Client: The target is the C-terminal region of an abortive infection protein from Bacillota, with this sequence: MNIEDFKLLRRKDIYEFLQGNGPDLITYNGKEYGMPYYTGTELHNMCINFGMTEIPCGSRWEYISALMDFAIENNRTEEFLKYIFCEDRFENLRELGTLEEIDTVYKMIFPKAIEYINDLIKMSRHELQYINGHFYINEIGKKVKIDTPKFDVYSLSYVQGLKERCNKDLSEGNYDSVVTKSRTLMEEVLVQILEDNKEDIVSKGDLIKLYNQVKTLYGMKQSKEYDARVNSLLGGLEKIVHAVAEMRNANSDAHGVGSKRINIRESEARLVMNASITFCEYMISDHKKKE

My starting design is an 86-residue minibinder: GLEEFEELEKEADDIDDPDELRAAEKEIHELMLEIALDAGMITEEEAEEYREMQEEIMESGDPLERKFFDMVIVVLYIQLQRQEDQ

The two are predicted to dock like this:
């Protein structure tokens, strides 16, 4: 995700739309609906809630302008967009009477709001997209590329060392130990990614749950909107995680689903070790200059 | 190349028939082994061992053995993609 691309949203016409001065976007049961109207007091409170210490004194669009600038400068633009588009803030839908109707109309409005913004910025040859719970700015006609999680370069050296750490186990025939160390490495990397992103960790000992948290955090679920290369990588990572998670020593999974192996062979242990290294190296790869 | 592998996987996502899906997966796996062999990532002997493993898995139908073979293909793909990106 490129911070420079979100600068395309720095437009007064977008600010006025977001504050509620845009057109109605849909018709439902003979009545028109669009973005909620925000008062100056509500926008001032948004600035406070978003954590701004210097808050403008001025017109309603000036509050949103300051919020957008603050978000872009602090790499929080996606957070800001999620905040302002949160269904809870659509008080103009309160009159619909049921939560089901509110949800229905909100789901009609949101894509139309994105279309409206995209009409305003289309001369840039870019568009705003919302995929798997994440906002992207991308060139029109281009498929979305996802960011990989980032953490300390020292962690990469630790991952690459798994092979040496398993040498004794392999030579002594302790193949269950190789599988355990490989699984532990994957869990440790995923925990580190979540901690670096200040996420609460649901279960440190559950590889699938850890991966699902990271997957959600970084929008790593396969989507027809992603290019084929991205989808193939995501599918592959999923297969590694599930295969390693289903491998258990005979003691812990004698009656478990998906595991019937009494003895793990050397080739299988080496494969799991290599797959774990490949997975972890991908998860920590550097994307500073990606083309 | 890898682009053909990626497109075949994309096409396979839309296959509902189990027999058609299995046939597509076999084609995808063979393509990956060929790409890896041509790139020098595996030897002809290793490629033959992987083909024998795939045949054994198809006869047994063991879900865990299938996941082992899937891991072979995935590891090769990711490593080839990293090599191409250099």
């Amino acid at each position: 995700m490129n911070i420079e691309d979100f600068k395309l949203l720095r437009r007064k016409d977008i600010y006025e739309f977001l504050q509620g001065n845009g057109p109605d976007l849909i018709t439902y049961n003979g009545k028109e609906y669009g973005m909620p109207y925000y008062t100056g007091t509500e926008l001032h409170n948004m600035c406070i809630n978003f954590g701004m210490t210097e808050i403008p004194c001025g017109s309603r669009w000036e509050y949103i302008s300051a919020l957008m600038d603050f978000a872009i400068e602090n790499n929080r633009t996606e957070e800001f967009l999620k905040y302002i588009f949160c269904e809870d803030r659509f008080e103009n839908l309160r009159e619909l009477g049921t939560l089901e109707e509110i949800d229905t109309v909100y789901k009609m409005i949101f894509p139309k709001a994105i279309e409206y913004i995209n009409d305003l910025i289309k001369m840039s040859r870019h568009e705003l997209q919302y995929i798997n719970g994440h906002f992207y700015i991308n060139e029109i006609g281009k498929k979305v590329k996802i960011d990989t999680p980032k953490f300390d370069v020292y962690s990469l050296s630790y991952v690459q060392g798994l092979k040496e750490r398993c040498n004794k186990d392999l030579s002594e025939g302790n193949y269950d130990s190789v599988v355990t160390k490989s699984r532990t490495l994957m869990e440790e990397v995923l925990v580190q990614i979540l901690e670096d992103n200040k996420e609460d960790i649901v279960s440190k000992g559950d590889l699938i749950k850890l991966y699902n948290q990271v997957k959600t955090l970084y929008g790593m679920k396969q989507s027809k909107e992603y290019d084929a290369r991205v989808n193939s990588l995501l599918g592959g990572l999923e297969k590694i995680v599930h295969a390693v998670a289903e491998m258990r020593n005979a003691n812990s999974d004698a009656h478990g689903v998906g595991s019937k192996r009494i003895n793990i062979r050397e080739s299988e242990a080496r494969l799991v070790m290599n797959a774990s290294i490949t997975f972890c190296e991908y998860m920590i790869s550097d994307h500073k200059k990606k083309e | 190349g890898l682009e053909e592998f990626e497109e075949l996987e994309k096409e396979a996502d839309d296959i509902d028939d189990p027999d058609e899906l299995r046939a597509a997966e076999k084609e995808i796996h063979e393509l990956m082994l060929e790409i890896a062999l041509d790139a020098g990532m595996i030897t002809e002997e290793e490629a033959e061992e992987y083909r024998e493993m795939q045949e054994e898995i198809m006869e047994s139908g063991d879900p865990l053995e299938r996941k082992f073979f899937d891991m072979v293909i995935v590891v090769l793909y990711i490593q080839l993609q990293r090599q191409e990106d250099q």

How does it sit?

Consultant: The structures and every change in binding come from computation, not experiment. The binder lays its fourth helix across a mostly helical face of the target. Binder Phe68, Met71, Val74, Val75 and Ile78 cover a largely nonpolar strip that includes target Ile240, Ala243, Leu271 and Ala275. Binder Lys67 and Arg82 pair with target Glu246 and Glu281, while Glu84 and Asp85 pair with target Arg229. From the binder's first helix, Glu6 and Glu9 reach target Arg229 and Ser232.

Client: Take the binder mutations Tyr77→Ser and Gln81→Leu. Tyr77 rests against target Ser232 and Leu233, and Gln81 against Arg229 and Leu233.

Consultant: Predicted binding is much weaker, so the starting design stays. The variant has no reliable pose from which to read contacts. Losing a large ring and a polar amide together may leave this patch poorly matched.

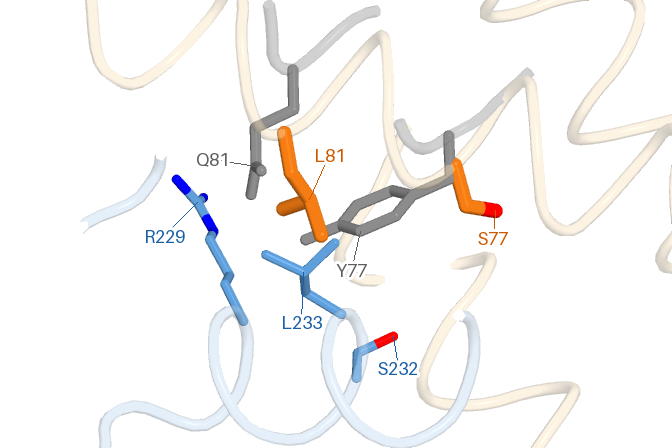
Tyr77→Ser and Gln81→Leu near target Arg229, Ser232 and Leu233, with old side chains gray, new ones orange and target residues blue. The close-ups each come from a single predicted structure, whose polar contacts are dashed; the description keeps to bonds found in a majority of the models.

Client: What about Phe68→Ile with Arg82→Tyr? Phe68 lies against target Met247, Glu268 and Leu271, and Arg82 forms a salt bridge with Glu281.

Consultant: This variant is expected to be a weaker binder and is dropped. Its placement is also uncertain. Isoleucine offers less surface than the ring and tyrosine lacks arginine's charge, so either could be responsible.

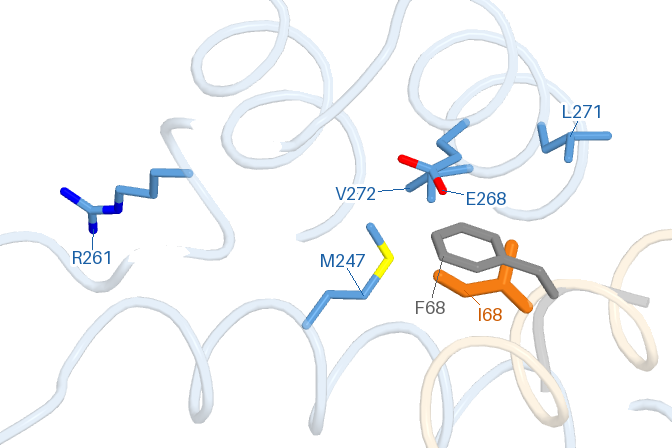
Phe68→Ile beside target Met247, Glu268 and Leu271.

Client: Next are Leu64→Arg and Met71→Leu. Leu64 touches target Met247 and Arg261, and Met71 touches Ala243 and Leu271.

Consultant: The pair is expected to enhance affinity, giving a new best design so far. Leu71 keeps methionine's partners and adds target Ile240 and Ala275, while Arg64 only grazes Ala250. Binder Gln79 gains a hydrogen bond to target Thr278, though Glu9 loses its bond to Ser232. Branched leucine may fill the nonpolar hollow better, but neither mutation is tested alone.

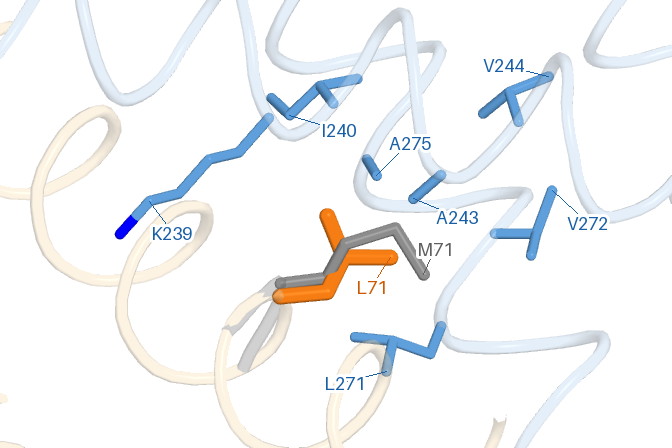
Met71→Leu among target Ile240, Ala243, Leu271 and Ala275.

Client: On that design, consider Ala39→Ser and Tyr77→Arg. Ala39 has no lasting target contact, and Tyr77 now leans on target Ser232.

Consultant: That is a large predicted loss, so neither is kept. Ser39 stays off the interface. Arg77 hydrogen-bonds to Ser232, but binder Glu6 loses its salt bridge with target Arg229. An added positive charge near that arginine could cost more than the hydrogen bond returns.

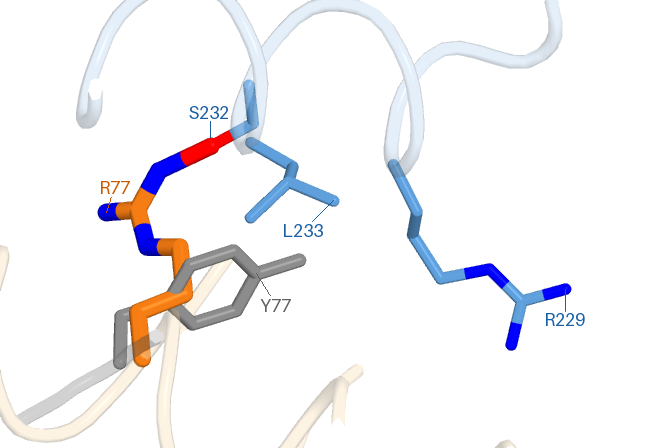
Tyr77→Arg near target Arg229, Ser232 and Leu233.

Client: How about Pro63→Glu and Phe68→Tyr? Pro63 makes no regular contact, while Phe68 still meets target Met247, Glu268 and Leu271.

Consultant: Predicted binding is stronger, and both join the best design so far. The binder shifts, with Tyr68 trading Met247 for target Ser267 and binder Glu9 regaining its hydrogen bond to Ser232. Glu63 finds no steady partner. The hydroxyl plausibly suits this polar rim, although replacing proline could also affect the helix.

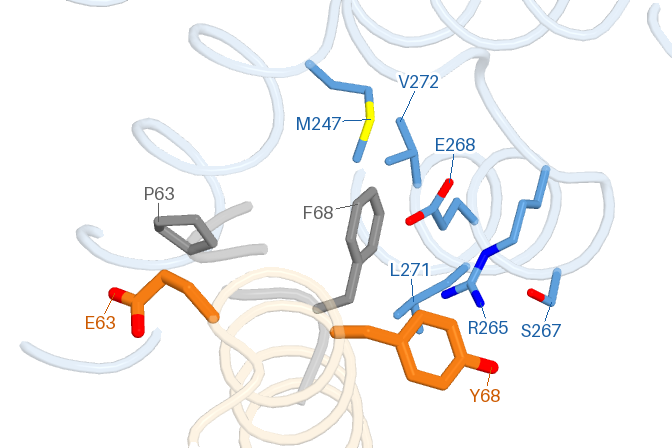
Phe68→Tyr and Pro63→Glu, with target Met247, Ser267, Glu268 and Leu271.

Client: Now Arg64→Tyr with Val72→Ile. In this pose Arg64 touches target Ile262, hydrogen-bonds to the Asn263 backbone and pairs with Glu268, despite the like charge of Arg265 nearby. Val72 touches Leu271.

Consultant: The calculation strongly disfavors this variant, and it is set aside. Tyr64 rests on target Arg261, Ile72 still meets Leu271, and the binder moves, costing Glu6 and Glu9 their hold on target Ser232. Losing arginine's polar links is a likely cause, though the larger residue at 72 may contribute.

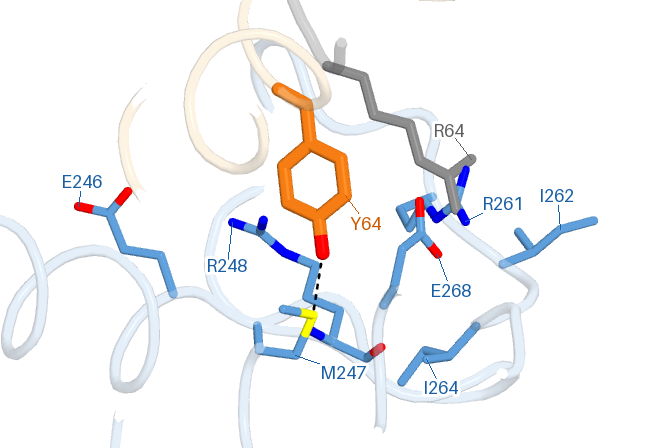
Arg64→Tyr near target Arg261, Ile262 and Glu268.

Client: Suppose Val72→Ile comes with Tyr77→Phe instead. Val72 sits on target Leu271, and Tyr77 on Ser232 and Leu233.

Consultant: These are expected to reduce affinity sharply, so neither carries forward. Both new residues keep the old partners, yet the pose shifts and binder Glu6 and Glu9 again let go of Ser232. Isoleucine at 72 is common to both displaced variants, suggesting little room there, but the missing hydroxyl at 77 could matter too.

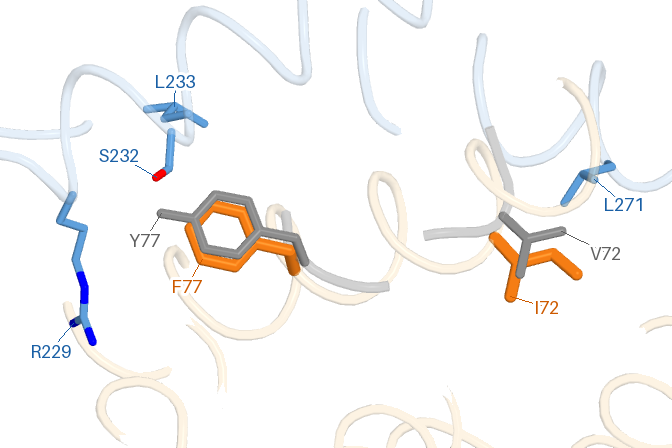
Val72→Ile and Tyr77→Phe, with target Leu271, Ser232 and Leu233.

Client: And Glu65→Trp with Val72→Trp? Glu65 has a salt bridge to target Arg265, and Val72 contacts Leu271.

Consultant: Predicted binding weakens, leaving the best design so far unchanged. Trp65 lies against target Glu268 and Trp72 against Leu271, while binder Tyr68 moves from Ser267 and Glu268 toward Met247. The bulky rings may crowd the tyrosine, and the charge pair is gone.

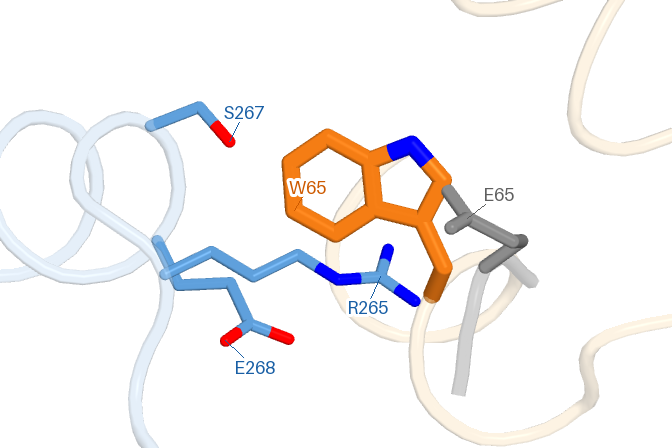
Glu65→Trp near target Arg265, Ser267 and Glu268.

Client: What of Ile78→Val and Arg82→Leu? Ile78 contacts target Leu233, Gly236, Leu237 and Thr278, and Arg82 currently just rests against Glu281.

Consultant: Predicted binding is about the same, and the pair is not adopted. Val78 retains only Leu233 and Thr278, but Leu82 touches target Tyr282 as well as Glu281, and binder Asp85 pairs with target Lys289. Those additions may offset valine's shorter reach.

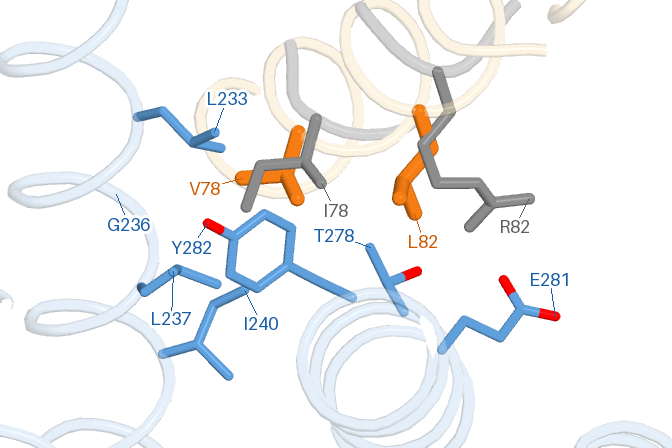
Ile78→Val and Arg82→Leu near target Leu233, Thr278, Glu281 and Tyr282.

Client: In the first helix, take Leu2→Lys and Glu6→Asp. Leu2 brushes target Arg229. Glu6 forms a salt bridge with it and also lies against Ala228 and Ser232.

Consultant: The variant is expected to be a far weaker binder and is discarded. No dependable pose emerges, so explanations are tentative. Aspartate keeps the charge but may be too short, and lysine could repel Arg229.

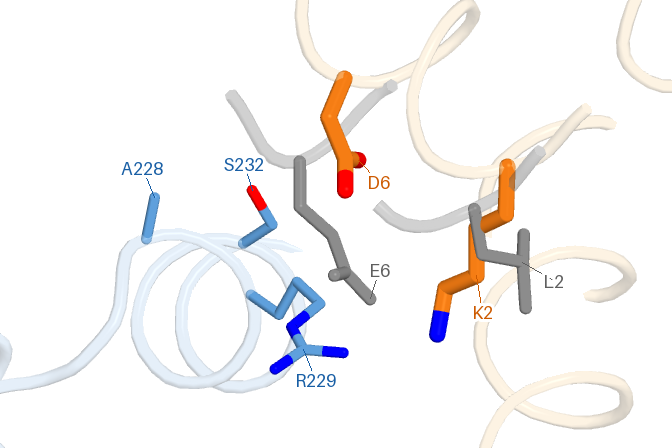
Leu2→Lys and Glu6→Asp near target Ala228, Arg229 and Ser232.

Client: What if Arg64→Leu and Tyr68→Phe restore those starting residues? Arg64 engages target Ile262, Asn263 and Glu268, and Tyr68 touches Ser267, Glu268 and Leu271.

Consultant: A large predicted loss follows, so arginine and tyrosine stay. Leu64 has no persistent contact, and Phe68 exchanges Ser267 for target Met247. This supports the idea that the region around Glu268 prefers polar groups, without separating the two positions.

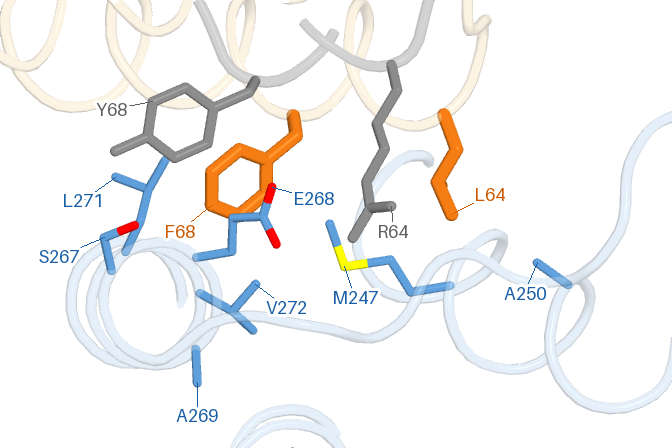
Arg64→Leu and Tyr68→Phe near target Met247, Ser267, Glu268 and Leu271.

Client: Then there are Glu9→Val and Glu65→Met. Glu9 hydrogen-bonds to target Ser232, and Glu65 pairs with Arg265.

Consultant: The calculation disfavors them, and both glutamates remain. Val9 hardly reaches Ser232, Met65 has no stable partner, and binder Glu6 also slips off Ser232. The nonpolar replacements appear to give up polar interactions without adding useful packing.

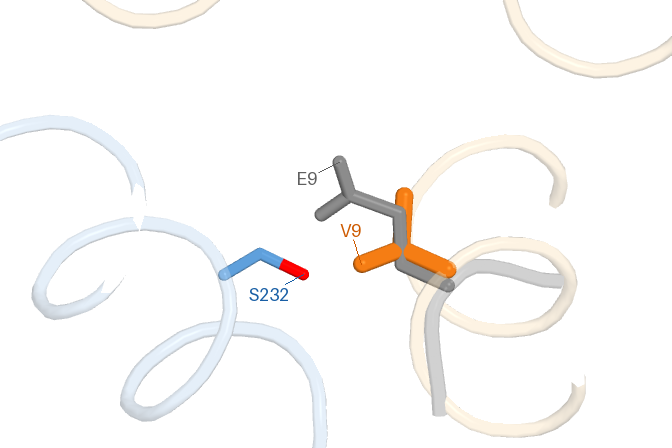
Glu9→Val beside target Ser232.

Client: How do Glu9→Tyr and Gln81→Ile fare? Glu9 has that bond to target Ser232, and Gln81 lies against Arg229 and Leu233.

Consultant: They are expected to reduce affinity and are left behind. Tyr9 hydrogen-bonds to target Lys239 instead, and Ile81 touches only Arg229. Binder Tyr77 loses Leu233, and Glu6 loses Ala228 and Ser232. The new bond seemingly cannot make up for a looser fit across this patch.

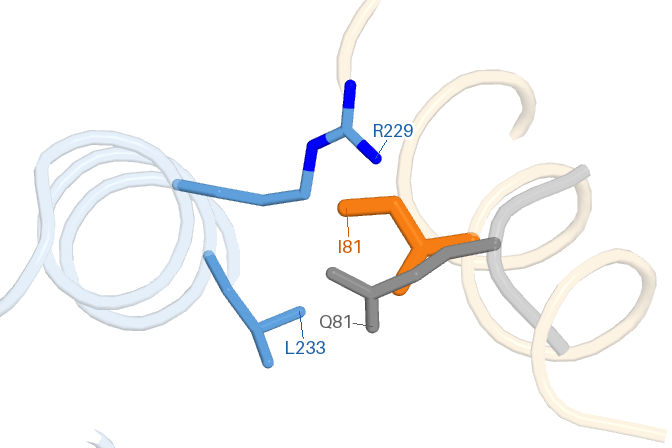
Gln81→Ile beside target Arg229 and Leu233.

Client: Consider Glu7→Tyr with Phe69→Leu. Glu7 only skims target Ala228, and Phe69 has no consistent target contact.

Consultant: This is a predicted gain, and the variant becomes the best design so far. Neither new residue touches the target steadily. Binder Asp70 gains a salt bridge with target Lys239 and Arg82 reaches Tyr282, but Glu6 and Glu84 lose their salt bridges with Arg229. The contacts offer no clear explanation, and the effect may be indirect.

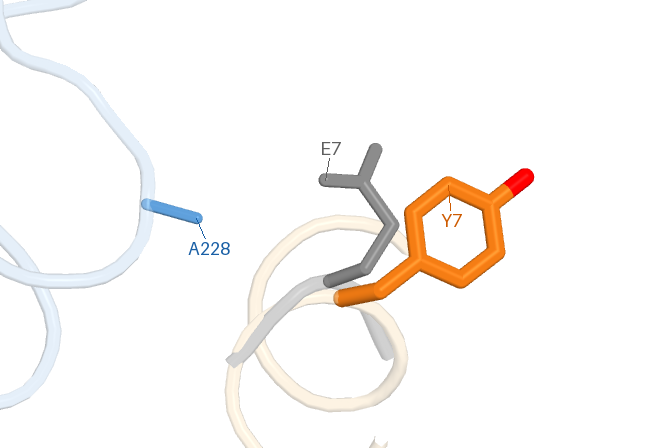
Glu7→Tyr near target Ala228.

Client: From there, take Val74→Ala and Ile78→Val. Val74 meets target Gly236, Lys239 and Ile240, and Ile78 meets Gly236, Leu237, Thr278 and Tyr282.

Consultant: The calculation shows essentially no change, so the larger residues stay. Ala74 loses Ile240, which binder Val75 picks up, and Val78 swaps Tyr282 for target Leu233. Neighboring side chains seem able to compensate for modest trimming here.

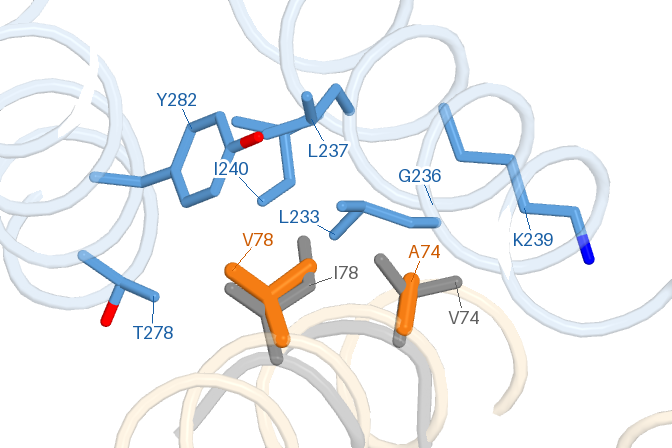
Val74→Ala and Ile78→Val near target Leu233, Gly236, Ile240 and Tyr282.

Client: What about Tyr68→Phe with Val75→Thr? Tyr68 contacts target Ser267, Glu268 and Leu271, and Val75 sits on Ala275.

Consultant: Expect a weaker binder, so this pair is passed over. Phe68 again trades Ser267 for target Met247, and Thr75 contacts Thr278 instead of Ala275. The result fits a preference for tyrosine at 68, though a hydroxyl at 75 may also suit the nonpolar strip poorly.

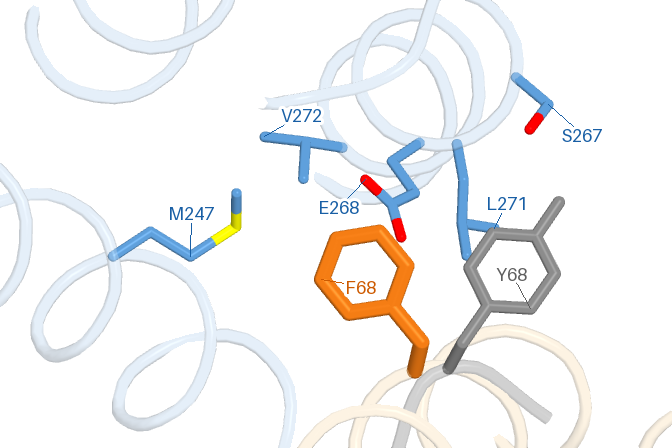
Tyr68→Phe near target Met247, Ser267, Glu268 and Leu271.

Client: And Leu80→Ala with Gln81→Val? Leu80 has no sustained target contact. Gln81 now hydrogen-bonds to target Arg229 and lies against it and Leu233.

Consultant: Predicted binding is weaker, and neither is retained. Ala80 stays clear of the target, Val81 keeps only Leu233, and binder Lys67 loses its salt bridge with target Glu246. Glutamine's length and amide probably suit Arg229, although Leu80 might support the binder's fold.

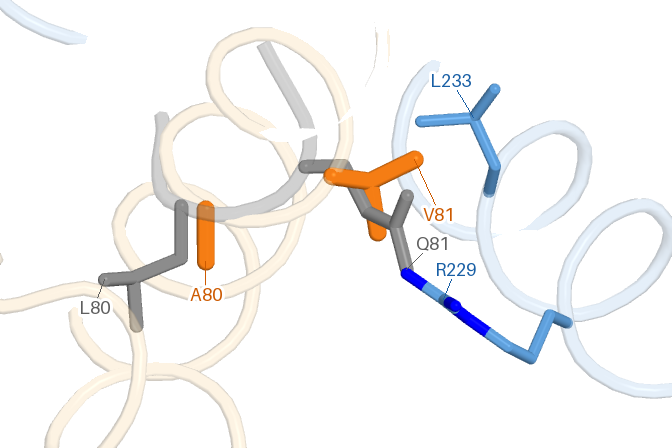
Leu80→Ala and Gln81→Val near target Arg229 and Leu233.

Client: Which design comes out best overall?

Consultant: The one carrying Glu7→Tyr, Pro63→Glu, Leu64→Arg, Phe68→Tyr, Phe69→Leu and Met71→Leu. Its predicted binding is far stronger than the starting design's, and its interface is modelled with confidence. Its sequence is: GLEEFEYLEKEADDIDDPDELRAAEKEIHELMLEIALDAGMITEEEAEEYREMQEEIMESGDERERKYLDLVIVVLYIQLQRQEDQ

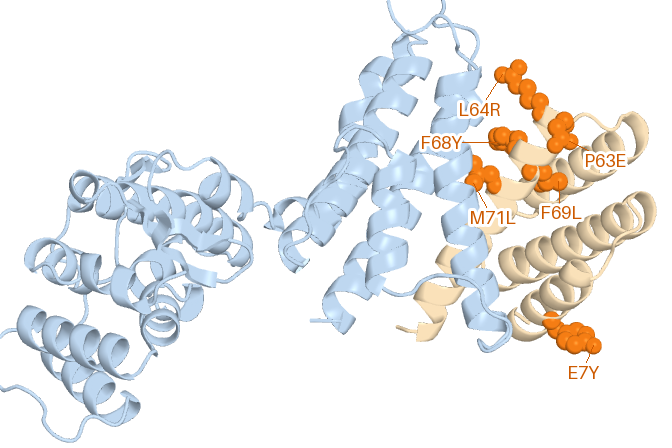
The final complex, with the target pale blue, the binder pale orange and side chains that differ from the start as orange spheres.

Client: So what does this target want from a binder?

Consultant: The mutations come in pairs, so single positions are judged by inference. The predictions favor a helix with a compact nonpolar middle and polar ends. Binder Leu71 sits among target Ile240, Ala243, Leu271 and Ala275, supported by Val72, Val74, Val75 and Ile78. Smaller nonpolar residues at 74 and 78 appear tolerated.

At one end, they favor binder Arg64 for target Asn263 and Glu268, Glu65 for Arg265, and Tyr68 beside Ser267. Binder Lys67 and Asp70 add charge pairs with target Glu246 and Lys239. At the other end, binder Tyr77, Gln81, Glu6 and Glu9 cover the patch around target Arg229, Ser232 and Leu233, with Asp85 pairing with Arg229.

The calculations argue against extra bulk at 72, a polar residue at 75, replacing Tyr77, shortening Glu6, adding positive charge near target Arg229, and putting nonpolar side chains at 9, 64, 65 or 81.